The target is a nitroreductase from Mycobacteriaceae: MNERLIDEFRSNSGKVASFGDGEADLLVLHSTGAKSGLERESLLIHQDLGGSWAIFASNGGAPTHPSWFHNVVANPSVEIEVGGLRYRAVARVAGDAERQRIWDTQRAIMPMIDDFAARSDRTIPVVVLQPVG

The starting design is a helical minibinder of 84 residues: MDRELVDRLIRRLREVFEEAGADEEEFEELRREVEEAPDADSAMDRVRNAFLKLSKRVPGELMDIFMAAVYPFFRKLREAERRQ

Predicted structure:
Amino acid sequence: MNERLIDEFRSNSGKVASFGDGEADLLVLHSTGAKSGLERESLLIHQDLGGSWAIFASNGGAPTHPSWFHNVVANPSVEIEVGGLRYRAVARVAGDAERQRIWDTQRAIMPMIDDFAARSDRTIPVVVLQPVG
Amino acid sequence: MDRELVDRLIRRLREVFEEAGADEEEFEELRREVEEAPDADSAMDRVRNAFLKLSKRVPGELMDIFMAAVYPFFRKLREAERRQ
């Protein structure tokens, strides 16, 4: 689905030149398929937290969590590509207060995330990616 | 609104609608609404409404990427308005 965009992301030092005029906040998440065990790549919107990154299991407002969310819950040791660099990271699901703070910041950037949240009864998880040495 | 930024936004919206499988009439309706918008916030509302309709028939992960492709243009348009 987004393999072409991932290739462009890597070619442009972490920017997608054909999307967002190169200004979109994107990262590539490398996770392990929870059922298959195979490596999976996901191109995701992120929020920079100053030393870590938040990603959103919005799935466009669909009623189920995206596959990558299940993958990182099952196998939280991940790798990411952001800003032209690769990091090993540990994924964790944000608690309610932290989630709300991150969500409020993202709402100011992309108000449509509230429209996605309103489409179903699930609470859209926020995952924090903490880099590790 | 900054005409060059609006023209680039419209070109990006055409790409999004093509990727979504929307027909030319759907795109042209949104293009007119964006062209008529008096400011960036109004243009954003019109795009948001169109994206909500698209979201019913495209995969959710693709909709997230469409948002990323388009929302930076509104930040730029707002900045240009403040400088005027």

The site combines a hydrophobic surface, including target F19, I45, M110, M112 and F116, with charged residues at its margins. Binder helix 4 runs from the target loop at S58 to G60 across to the acidic D21 and E23. Helix 3 meets target M112, D115 and R119, while helix 1 lies against target S18 to D21. Nothing here is measured: the structures are computed, and each effect is judged by how a prediction model scores the interface.

The first step, S55V+A68D+Y71F, is predicted to be deleterious. On helix 3, V55 trades a hydrogen bond to target R119 for packing. On helix 4, F71 moves from target M110 and P111 to M112, and D68 puts a carboxylate against target I45 and M110. Burying that charge may be costly, although the three effects cannot be separated here.

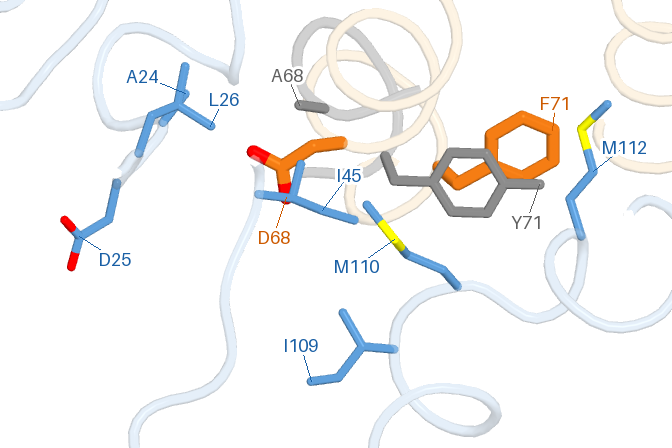
A68D and Y71F near target I45, M110 and M112, with old side chains gray, new ones orange and target residues blue. Dashes in these pictures mark polar contacts in a single prediction; the text follows the consensus of the predictions, so the two can differ.

With S55V alone, predicted affinity rises. Valine again gives up the hydrogen bond and packs against target R119, while binder M63 gains contact with target G60 and F116. The arginine's long stem plausibly suits a nonpolar neighbor. V55 enters the parent sequence, the best design so far, against which each step is compared.

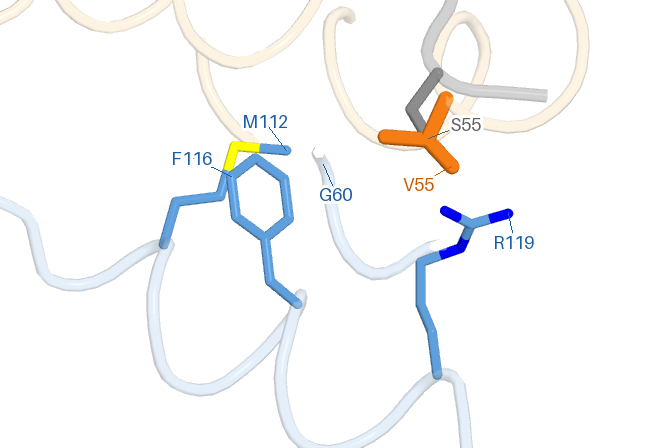
S55V beside target F116 and R119.

A68H is predicted to bind more weakly. The alanine fits against target F19 and I45, whereas histidine leaves F19 and reaches A24, D25 and M110. Contacts are lost elsewhere, suggesting that a polar ring is hard to accommodate under helix 4.

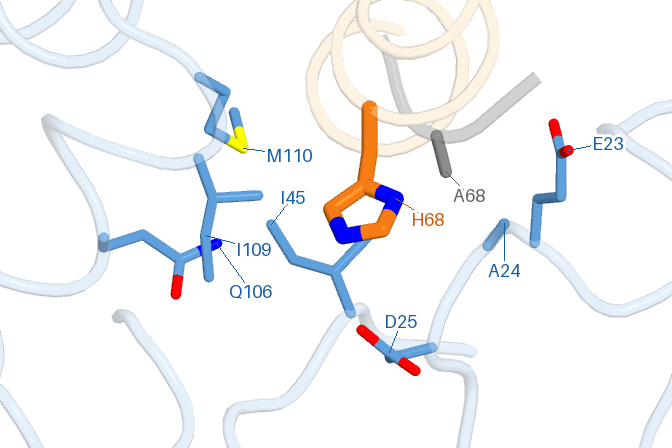
A68H among target A24, D25, I45 and M110.

E19N, on helix 1, is predicted to be neutral. The glutamate rests on target M1, and asparagine finds no lasting partner. That contact with the chain terminus seems dispensable, and E19 stays.

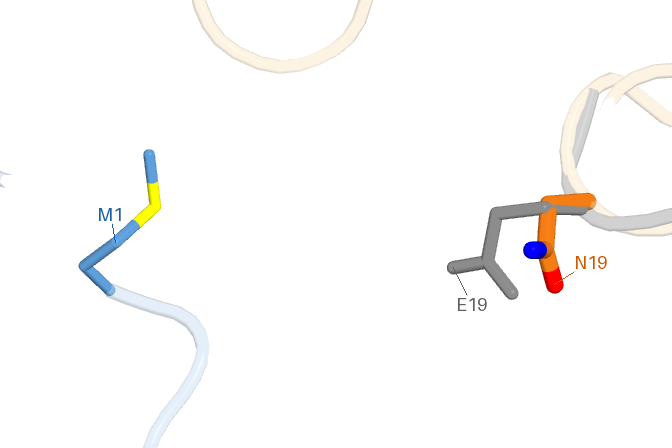
E19N near target M1.

M67F is inferior by the score. From helix 4, methionine touches target M110, M112 and F116, but phenylalanine loses F116. Both are hydrophobic, so the difficulty is probably the shape of the rigid ring.

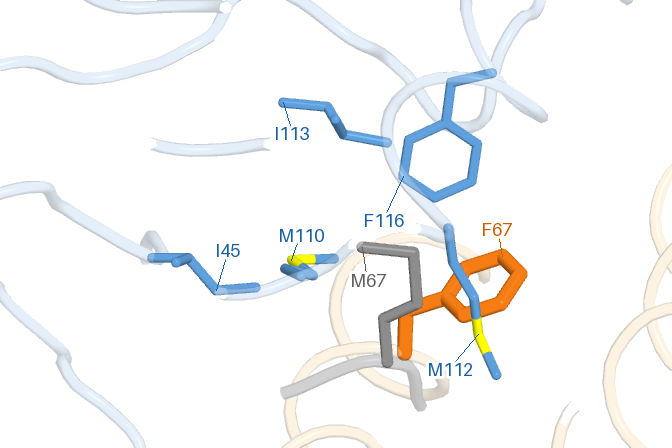
M67F facing target M110, M112 and F116.

For R8K+E61K+Y71F, predicted affinity falls sharply. K61, early in helix 4, keeps its backbone hydrogen bond to target N59, and F71 adds target M112 to its contact with M110. On helix 1, however, K8 fails to hold the salt bridge that arginine makes with target D21. Its shorter reach may explain this, though the charge reversal at 61 could also matter.

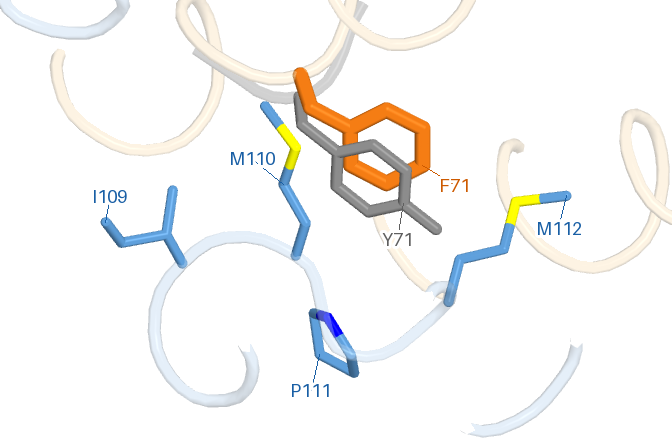
Y71F beside target M110, P111 and M112.

E61Q+I65V+K76G, all on helix 4, is predicted to be strongly deleterious. Q61 retains the backbone bond to target N59, but the smaller V65 leaves target F19 for N2, and G76 abandons salt bridges to target D21 and E23. The binder shifts on the site, perhaps because it loses hydrophobic and electrostatic anchors together.

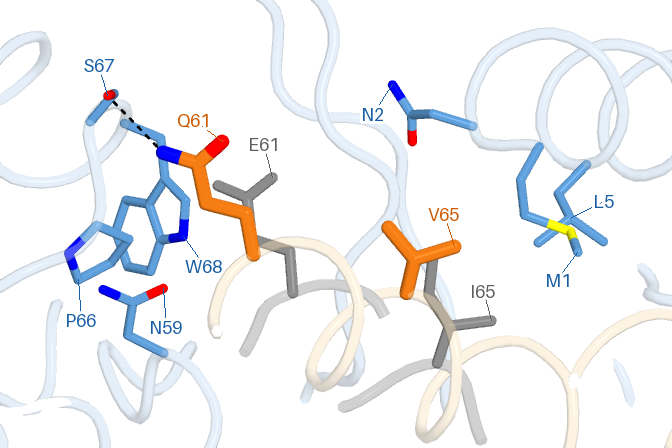
E61Q and I65V near target N2, N59 and W68.

R8H+K56R+A68F is predicted to bind much more weakly. H8 loses the salt bridge to target D21, and R56, on helix 3, loses lysine's marginal contact with target R119. F68 leaves target F19 and spreads toward A24 and M110, much as histidine does. Every enlargement of A68 so far accompanies a decline, which points to limited room.

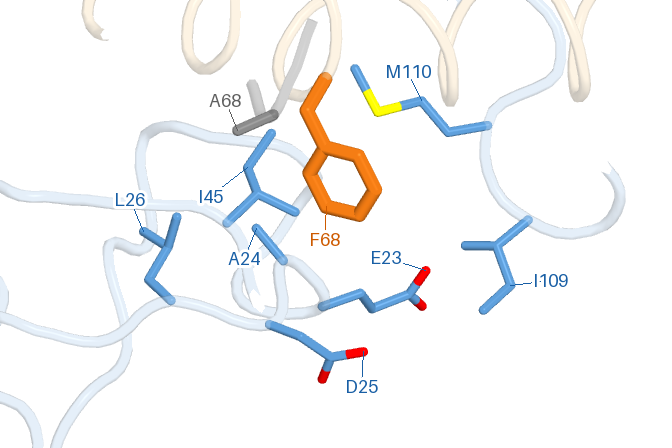
A68F among target A24, I45 and M110.

L52I+G60L+M63L is far inferior by the score. On helix 3, I52 loses leucine's packing with target M112 and D115. On helix 4, L63 no longer reaches target F116, and L60 contacts target N59 in place of the backbone hydrogen bond between binder G60 and target G60. The binding geometry changes, possibly because such a close backbone approach requires glycine.

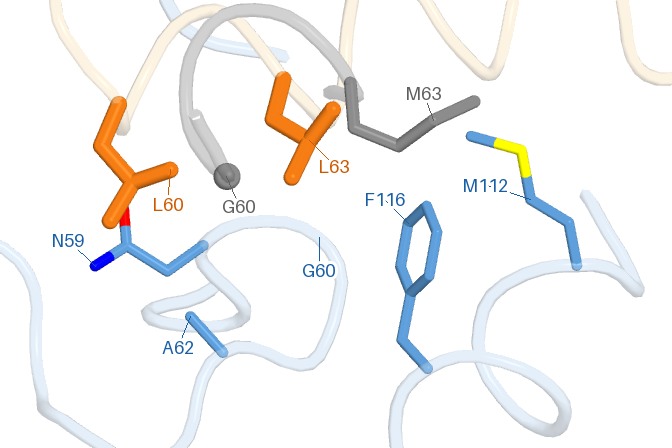
M63L and G60L near target N59, G60 and F116.

K56D+L62I+M67A is predicted to be beneficial. D56 replaces a like charge beside target R119 with a salt bridge. On helix 4, I62 packs against target N2 where leucine only grazes M1, and A67 releases target M110 while keeping M112 and F116. The smaller side chain may let the helix settle, since binder E61 gains a hydrogen bond to target W68 and I65 meets target L26 and L43. All three substitutions join the parent sequence.

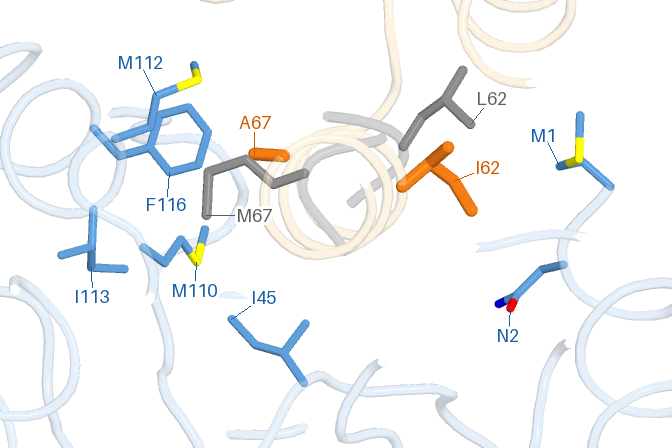
M67A and L62I with target N2, M110, M112 and F116.

With D56L, predicted affinity falls steeply. Leucine cannot form the salt bridge and only brushes target R119. This single substitution shows the value of aspartate here, most likely through its charge, which neither lysine nor arginine could supply.

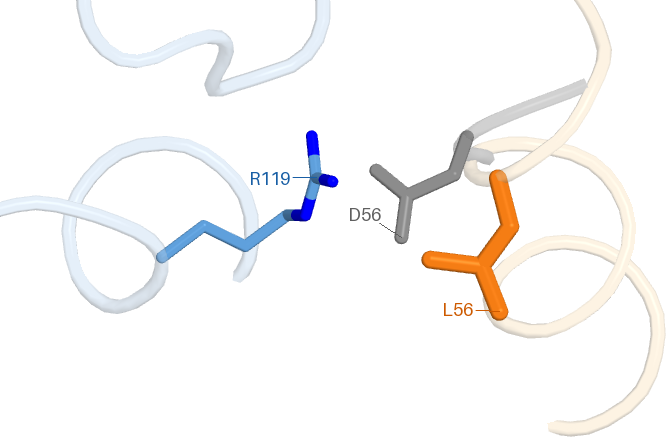
D56L opposite target R119.

V55T+A69L+Y71R is predicted to be strongly deleterious. T55 both packs on and hydrogen-bonds to target R119, and L69, on helix 4, stays against target F19. R71 touches only target I109, forfeiting tyrosine's packing across M110 to M112 and its hydrogen bond to the M112 backbone. Exchanging a ring for a charge on this nonpolar patch is a plausible cause, though it is not tested alone.

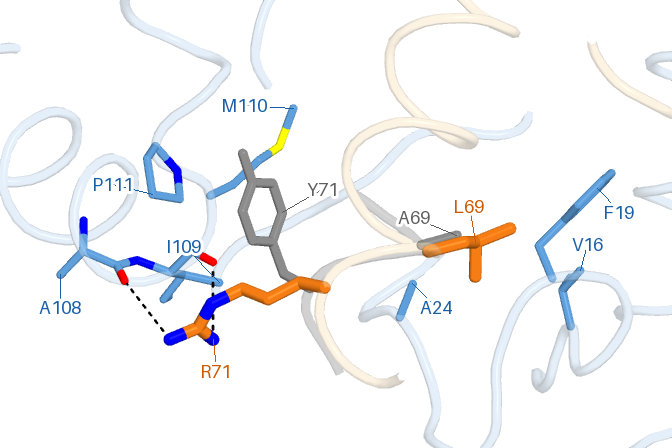
Y71R and A69L near target F19, I109 and M110.

F51I leaves predicted affinity essentially unchanged. Either side chain packs from helix 3 against target M112, so an aromatic ring appears unnecessary. The parent sequence keeps F51.

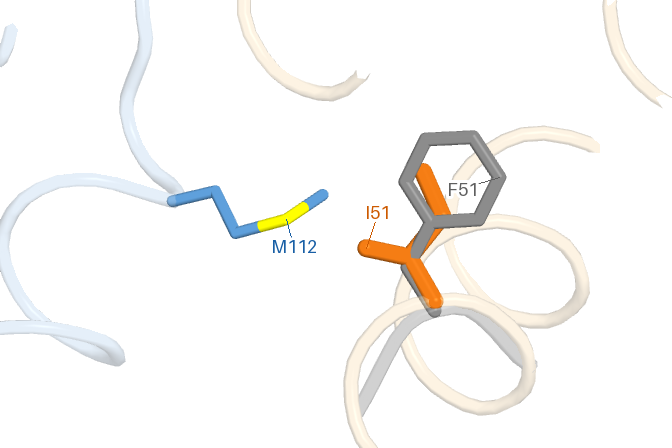
F51I against target M112.

Y71F by itself is predicted to be neutral, and is not retained. Phenylalanine keeps target M110 and M112 but loses P111 and the backbone hydrogen bond. The ring thus seems to matter more than the hydroxyl, and the earlier declines involving F71 may owe more to its companion substitutions.

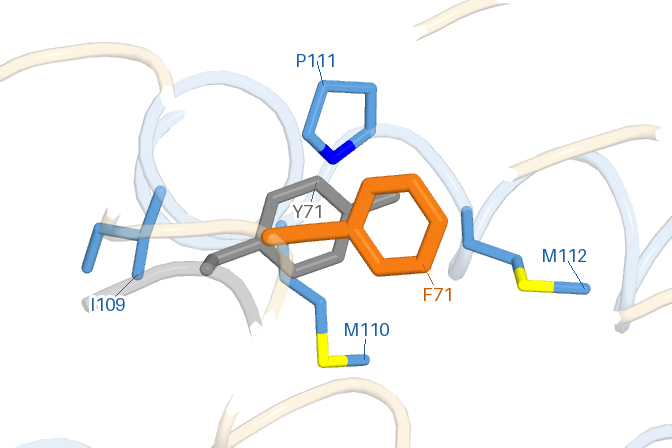
Y71F alongside target M110, P111 and M112.

A69V+Y71H is predicted to bind more weakly. V69 still contacts target F19, while H71 holds target M110 and P111 but loses M112. A smaller, more polar ring may cover the methionines less well, or the added bulk at 69 may be at fault.

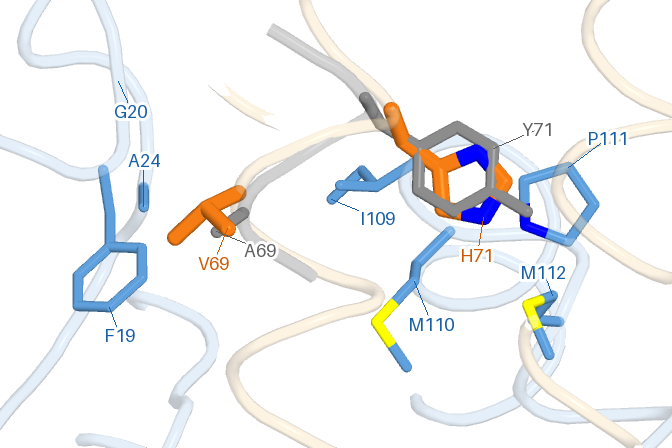
Y71H and A69V near target F19, M110 and M112.

E15N+F74I is superior by the score. On helix 1, glutamate only skims target F19, whereas N15 packs against it and hydrogen-bonds to the backbone of target S18. Binder V16 and E19 also reach F19, and E19 pairs with target R4. Position 74, on helix 4, has no persistent target contact before or after, so the contacts do not reveal its share. Both substitutions are carried forward.

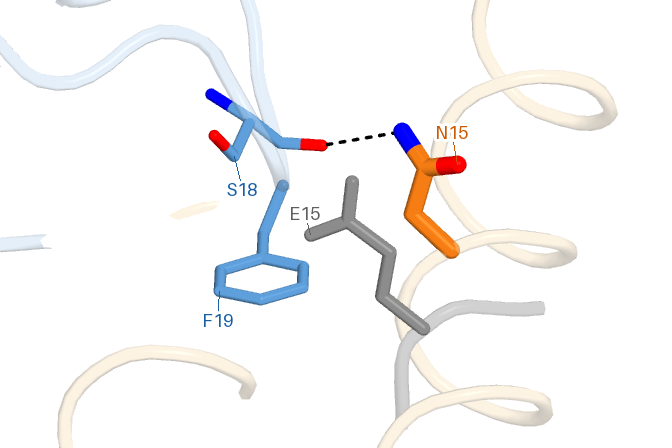
E15N beside target S18 and F19.

R12I+E61Q makes no clear difference to the score. On helix 1, I12 preserves packing with target F19 and G20 but loses hydrogen bonds to the A17 and G20 backbone. Q61 keeps target L44 and N59 but loses the bond to W68. These hydrogen bonds appear expendable, unless new packing on F19 compensates. The parent sequence stands.

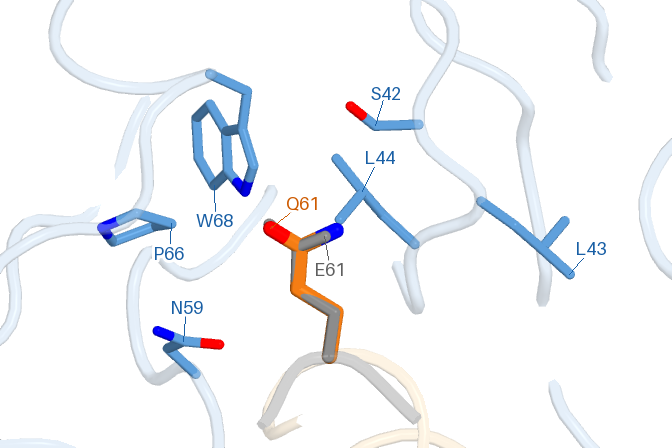
E61Q near target L44, N59 and W68.

The best design overall carries E15N+S55V+K56D+L62I+M67A+F74I, and ranks far above the start with a confidently predicted interface: MDRELVDRLIRRLRNVFEEAGADEEEFEELRREVEEAPDADSAMDRVRNAFLKLVDRVPGEIMDIFAAAVYPFIRKLREAERRQ

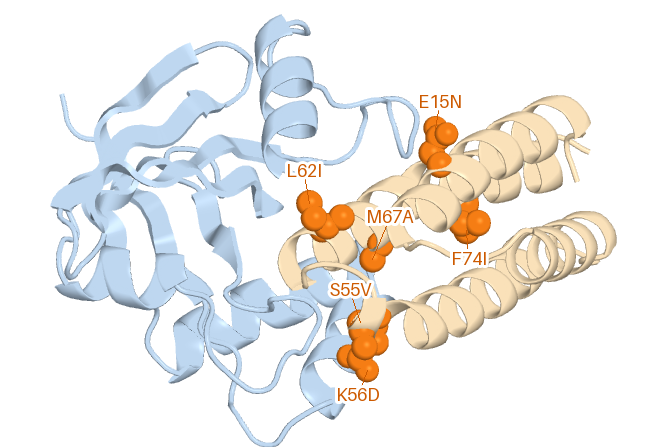
The final complex, with the target pale blue, the binder pale orange and side chains that differ from the start as orange spheres.

The predictions favor a closely fitted hydrophobic center with complementary charges around it. The clearest preferences concern target R119, which is best met by an acid at binder position 56 and a small nonpolar side chain at 55. The target's M110 to F116 surface takes tyrosine or phenylalanine at 71 and either hydrophobe tried at 51, supported by L52 and M63. The favored design has alanine at binder positions 67, 68 and 69, I65 against target L26 and L43, and N15 at the S18 and F19 loop.

Binder G60 and D64 hold the target's S58 to G60 loop, R48 pairs with target D115, and R8 and K76 meet the acidic edge at target D21 and E23, although none of these is tested singly. The predictions disfavor bulk at 68, phenylalanine at 67 and loss of the acid at 56. On the weaker evidence of combined substitutions, they also argue against enlarging G60 or A69, placing arginine or histidine at 71, and removing the basic partners of target D21.